# Side-chain substitutions in a minibinder against a DUF4279 domain-containing protein

The site on this DUF4279 domain-containing protein poses a problem of mixed chemistry. Its strands expose nonpolar side chains among polar and charged ones, and its loops carry both acidic and basic groups. A helical minibinder of 67 residues must cover the greasy patches while leaving nearby polar groups either paired or in water. All structures and binding changes described here are computed, not measured.

Target sequence: MSDVYELTIAVDLRDEISDAELAELSWHLGIGPRPDRLTIVTAFPVVVLDDSDMPVIEDDPRPLLAGRGAAWRVGGVLCSALASRADLPRKGWSLMSRQEMHPDDFDEVGELLRWLAARAHATHVREDGAVGVGFLRFHEAEIPEALRVESGQVRWPA

Starting binder: MKDFIKLMKEALEIAESDEYEFEKPKVELIFLRLVQNGIVKISKKKIRYMTREESKEYLEYLLEKYE

Each candidate is built from, and compared with, the reference, meaning the best design up to that point. Substitutions are always in the binder, and target residues are labelled as such.

## E23M+K44M

If the binder is edited by E23M+K44M, it is predicted to bind much less strongly. In the reference, E23 on helix 2 rests against target V77, and K44 on helix 3 grazes target F135. Methionine might seem suited to both nonpolar neighbours, yet the candidate has no reliable bound arrangement. The old contacts do not explain this, and the starting design remains the reference.

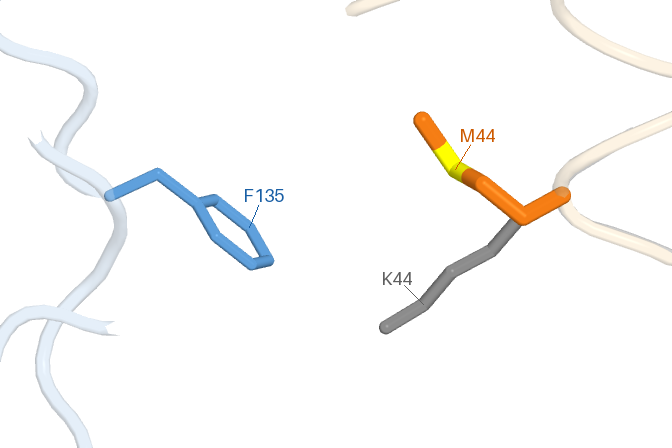
K44M beside target F135, overlaid on the reference pose, with the old side chain gray, the new one orange and target residues blue. Here and below, any dashes link polar atoms that lie close in one sampled model; only those that persist from model to model count as bonds in the text.

## K46E

K46E improves predicted binding. Neither side chain at this helix 3 position keeps contact with the target, although binder R33 gains a hydrogen bond to the backbone of target V11. The effect is presumably indirect: glutamate may ease repulsion in a lysine-rich stretch of the binder. K46E is carried forward.

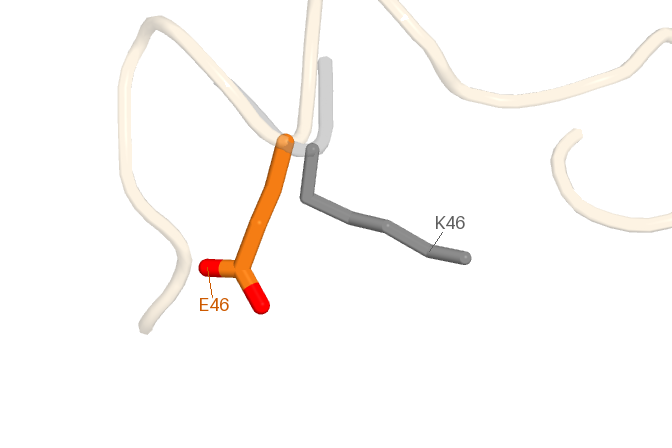
K46E, with no target residue near enough to be drawn.

## F22D

If F22D is introduced, the computed verdict is severe impairment. F22, on helix 2, lies against target A70, G76 and V77 and shares a backbone hydrogen bond with that valine. With aspartate, the binder cannot be placed with confidence. Aspartate has the same backbone groups, so the likely cause is the exchange of a broad nonpolar ring for a small charge that is costly to bury. F22 stays.

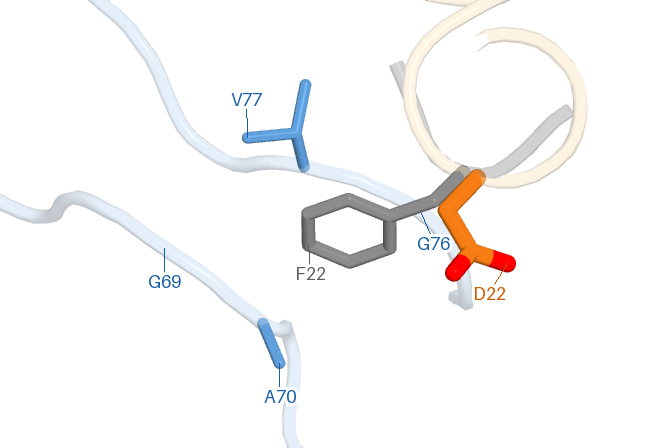
F22D overlaid on the reference pose, near target G69, A70, G76 and V77.

## R33S+Q36N

The R33S+Q36N candidate has stronger predicted binding than the reference. On helix 2, R33 contacts target A10, V11 and M96, hydrogen-bonds to the backbone of target V11 and L95, and forms a salt bridge with target D12. Serine keeps only the M96 contact. Meanwhile, Q36 merely brushes target A10 and R90, whereas the shorter N36 hydrogen-bonds to the A10 backbone.

Elsewhere, binder F4, L7 and L32 gain contacts with target R85, M96 and F135, respectively, while binder E23 loses its hold on target V77 and binder I30 on target M96. Smaller side chains may let the helix settle differently, outweighing the lost salt bridge. Neither substitution can be credited alone, and both enter the reference.

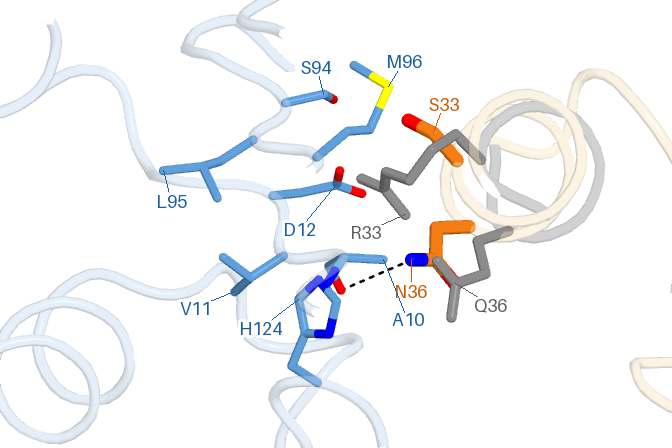
R33S+Q36N among target residues including A10, V11, D12, L95 and M96.

## F22W+L29R

F22W+L29R probably leaves the binder holding the target far less tightly, with no dependable pose predicted. Tryptophan may be too large for the F22 site at target A70, G76 and V77. Further along helix 2, arginine puts a charge where L29 covers target M96 and S97, near target R98. Either could be responsible, and neither is kept.

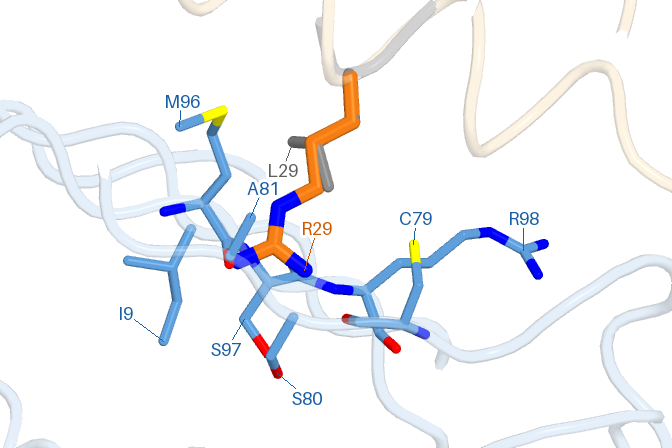
L29R overlaid on the reference pose, near target C79, M96, S97 and R98.

## K41D

On this prediction, K41D would make binding much weaker. Neither lysine nor aspartate at this loop position has a lasting target contact, so the contacts offer no explanation. Set beside K46E, the result shows that replacing lysine with an acid is no general recipe. K41 stays.

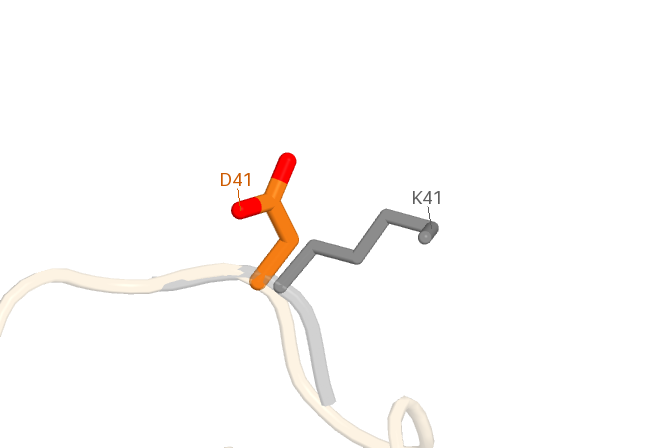
K41D, with no target residue close enough to show.

## R48L

If the binder is edited by R48L, it is expected to bind far less strongly. R48, on helix 3, only skims target E142, I143 and P144, yet the leucine candidate has no trustworthy placement. A shorter, branched side chain may suit this edge poorly, though such light contacts hardly account for the size of the loss. The reference is unchanged.

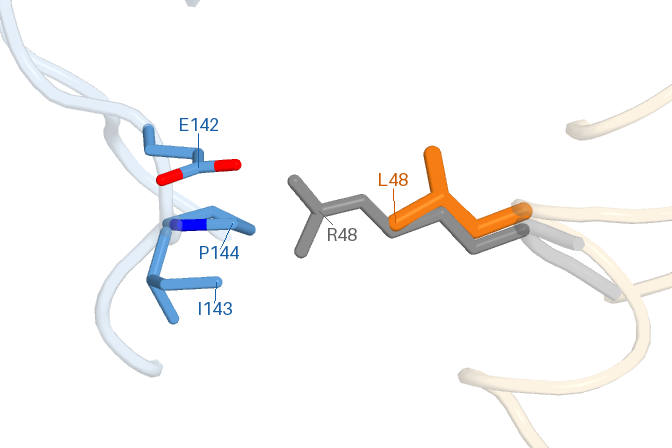
R48L beside target E142, I143 and P144.

## K44E+R48Y

K44E+R48Y greatly weakens predicted binding. E44 lies against target F135, as K44 does in this reference, and binder E23 regains target V77. Y48, however, loses arginine's light touch on target E142, I143 and P144. The pair also removes two positive charges from helix 3, so shape and charge cannot be separated here. Both substitutions are dropped.

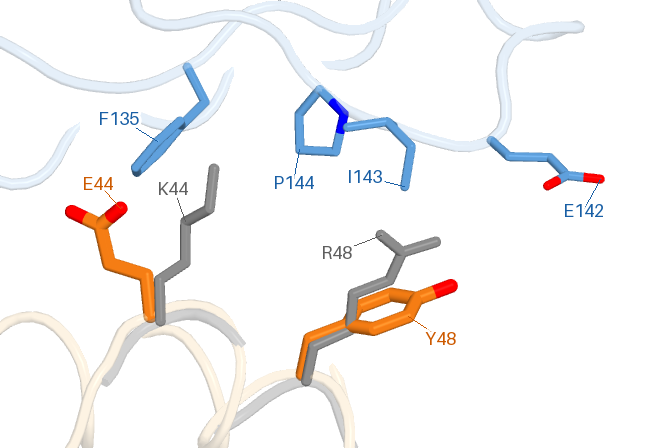
K44E+R48Y with target F135, E142, I143 and P144.

## L29K+N37P

If L29K+N37P is introduced, the predicted verdict is a large impairment, with no well-defined complex. Lysine places a charge at the leucine's site on target M96 and S97. Proline removes the amide through which N37 hydrogen-bonds to target D12, R85 and S94, and it may also distort helix 2. Both are plausible causes, and neither substitution is retained.

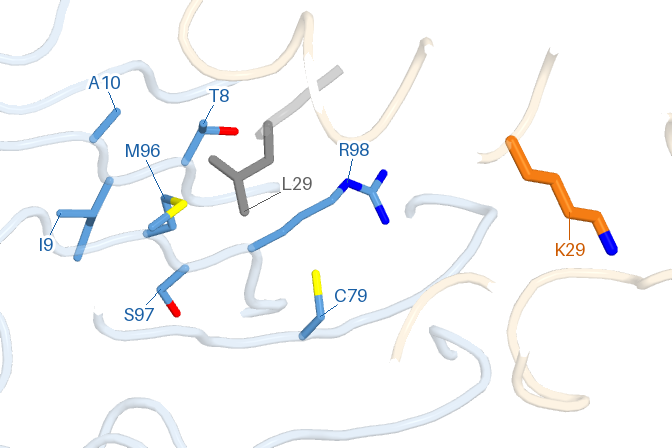
L29K overlaid on the reference pose, near target C79, M96, S97 and R98.

## K2R+F4L

For the K2R+F4L candidate, computed binding is far weaker than that of the reference, and the pose is uncertain. On helix 1, K2 hydrogen-bonds to target D87 through its backbone, which arginine could also do. F4 nestles among target A83, R85, L88 and S94, a space that leucine may underfill. The lost ring is the likelier cause, but it is not tested alone. The reference stands.

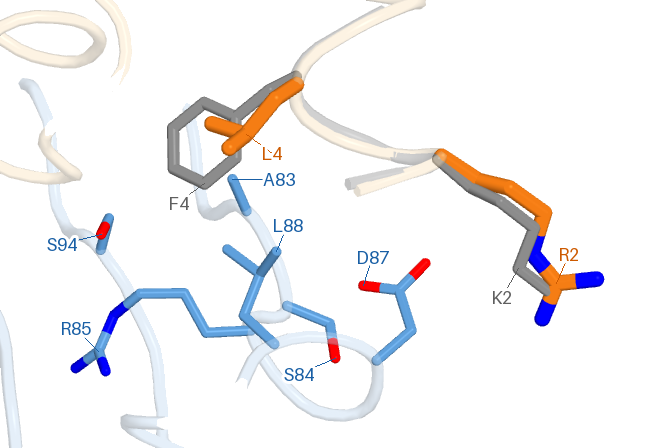
K2R+F4L overlaid on the reference pose, near target A83, R85, D87, L88 and S94.

## K2N+F4V+F22A+L32N

K2N+F4V+F22A+L32N is likely to leave binding much looser, and no credible pose is predicted. Both interface phenylalanines shrink, L32 becomes polar where it meets target A10 and F135, and the residue bonded to target D87 changes. Losing nonpolar surface at several sites could explain the result, though individual contributions are unknown. None is carried forward.

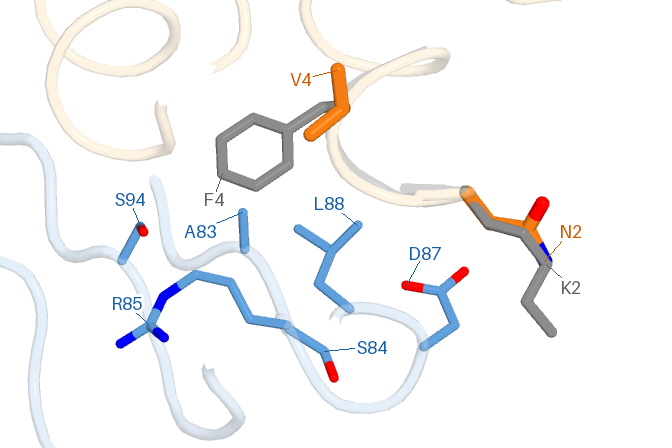
K2N+F4V overlaid on the reference pose, near target A83, R85, D87, L88 and S94.

## R48Y

On this prediction, R48Y would make binding far weaker. Tyrosine again fails to keep contact with target E142, I143 and P144, and a new hydrogen bond from the backbone of binder N36 to target R90 does not compensate. R48Y thus suffices for a large loss without K44E, perhaps because a rigid ring cannot follow this edge as arginine does. R48 stays.

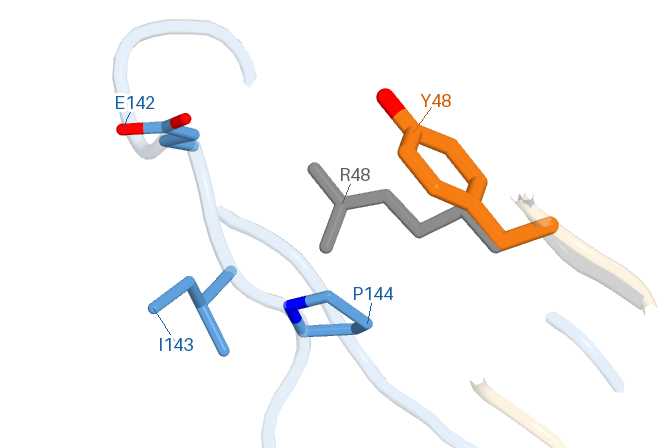
R48Y beside target E142, I143 and P144.

## E16K+E21D+E23K+Y58E

If the binder is edited by E16K+E21D+E23K+Y58E, it is predicted to bind more strongly. Only position 23 meets the target: glutamate scarcely reaches target V77, whereas lysine lies against it, plausibly through its long aliphatic stem. Positions 16, 21 and 58, on helices 1, 2 and 4, have no persistent contact before or after. Binder P25 gains target G76, and binder K44 loses its firm contact with target F135. The gain cannot be assigned to one substitution, and all four enter the reference.

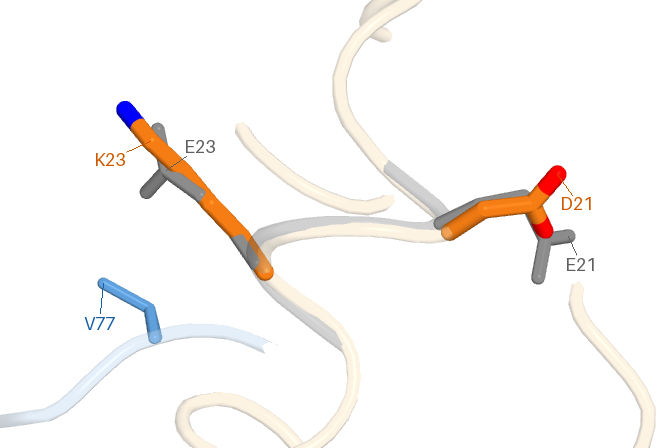
E21D+E23K with target V77.

## L29I

L29I has essentially no effect on predicted binding. Isoleucine keeps the contacts with target M96 and S97 and adds target C79, while binder P25 loses target G76. The site appears to accept either aliphatic isomer, consistent with a need for moderate nonpolar bulk. The reference keeps L29.

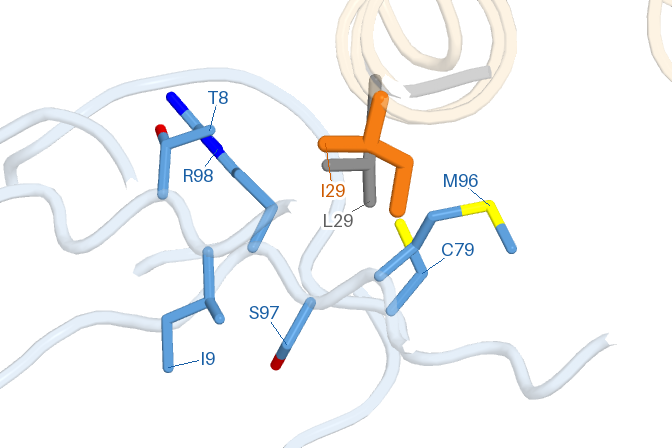
L29I among target residues including C79, M96, S97 and R98.

## R48M

If R48M is introduced, the computed verdict is little or no change. Arginine brushes target I143 and P144, and methionine lightly meets these and target E142. Positive charge therefore seems dispensable in this reference. A long, flexible, unbranched chain may be what arginine and methionine offer and leucine and tyrosine lack, although those two were tried in an earlier reference. R48 is retained.

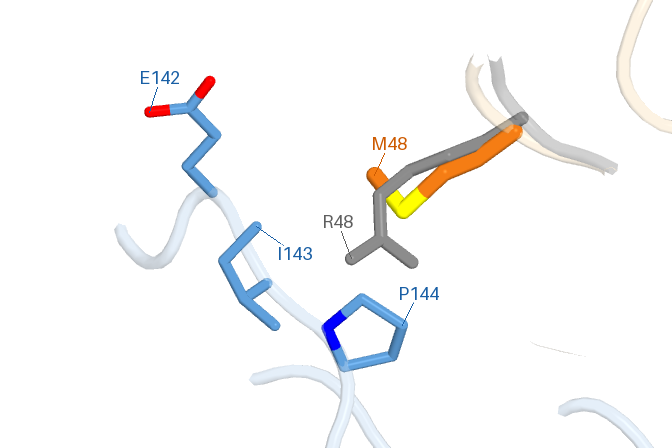
R48M beside target E142, I143 and P144.

## M1L

The M1L candidate has far weaker predicted binding than the reference, and its position on the target is unresolved. The N-terminal M1 leans on target L88 and hydrogen-bonds to target D87 through its backbone. Leucine is also nonpolar, so its branching or shorter reach may be the difficulty, though the contacts do not establish this. M1 stays.

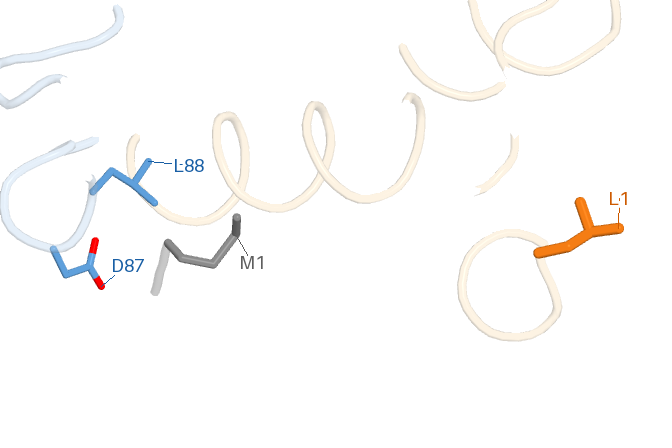
M1L overlaid on the reference pose, beside target D87 and L88.

## K2A+F4Y+N36Y+K44R

K2A+F4Y+N36Y+K44R probably leaves binding much weaker, with no convincing complex predicted. Y4 adds a hydroxyl among target A83, R85, L88 and S94, and Y36 puts a bulky ring where asparagine bonds to the target A10 backbone. Either could disturb the fit. The substitutions at K2, bonded to target D87, and K44, lightly touching target F135, may also contribute. None is kept.

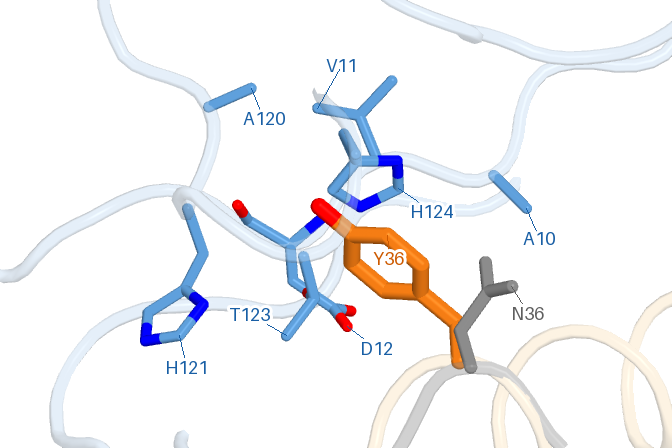
N36Y overlaid on the reference pose, near target A10, V11, D12 and H124.

## The resulting design

The best design overall carries E16K+E21D+E23K+R33S+Q36N+K46E+Y58E. It is predicted to bind far better than the starting binder, with a confidently modelled interface.

Final binder: MKDFIKLMKEALEIAKSDEYDFKKPKVELIFLSLVNNGIVKISKKEIRYMTREESKEELEYLLEKYE

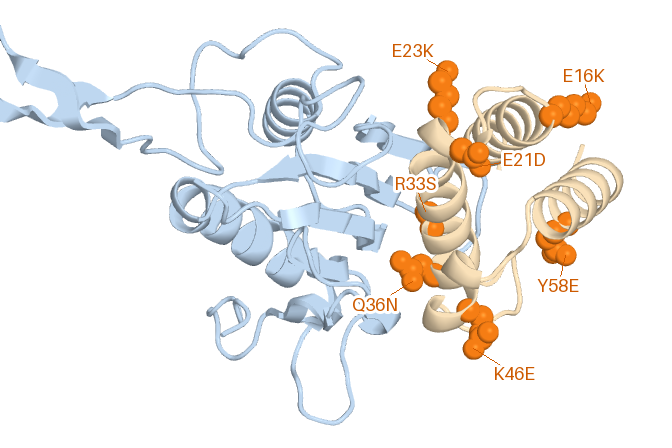
The final complex, with the target pale blue, the binder pale orange and side chains that differ from the start as orange spheres.

## What the predictions favor

The predictions favor nonpolar contact from two binder helices. At the N-terminus, M1 and F4 cover target L88 and its surroundings, while M1, K2 and D3 hydrogen-bond to target D87 and S84, and L7 meets target M96. On helix 2, F22 and K23 cover the target loop at V77, P25 and K26 meet target R98 and C79, leucine or isoleucine at 29 covers target M96, and L32 meets target A10 and F135.

The polar end of helix 2 does well with compact side chains: S33, N36 bonded to the target A10 backbone, and N37 bonded to target D12 and S94. The salt bridge from position 33 is dispensable in this combination. Position 48 favors a long, flexible side chain, either arginine or methionine.

Single substitutions argue against aspartate at 22 or 41, leucine at 1, and leucine or tyrosine at 48. Replacing F4, placing a charge at 29, making 32 polar, and introducing tyrosine at 36 or proline at 37 are also suspect, but only from combined substitutions. Residues without target contacts deserve care too, since K46E and K41D move predicted binding in opposite directions.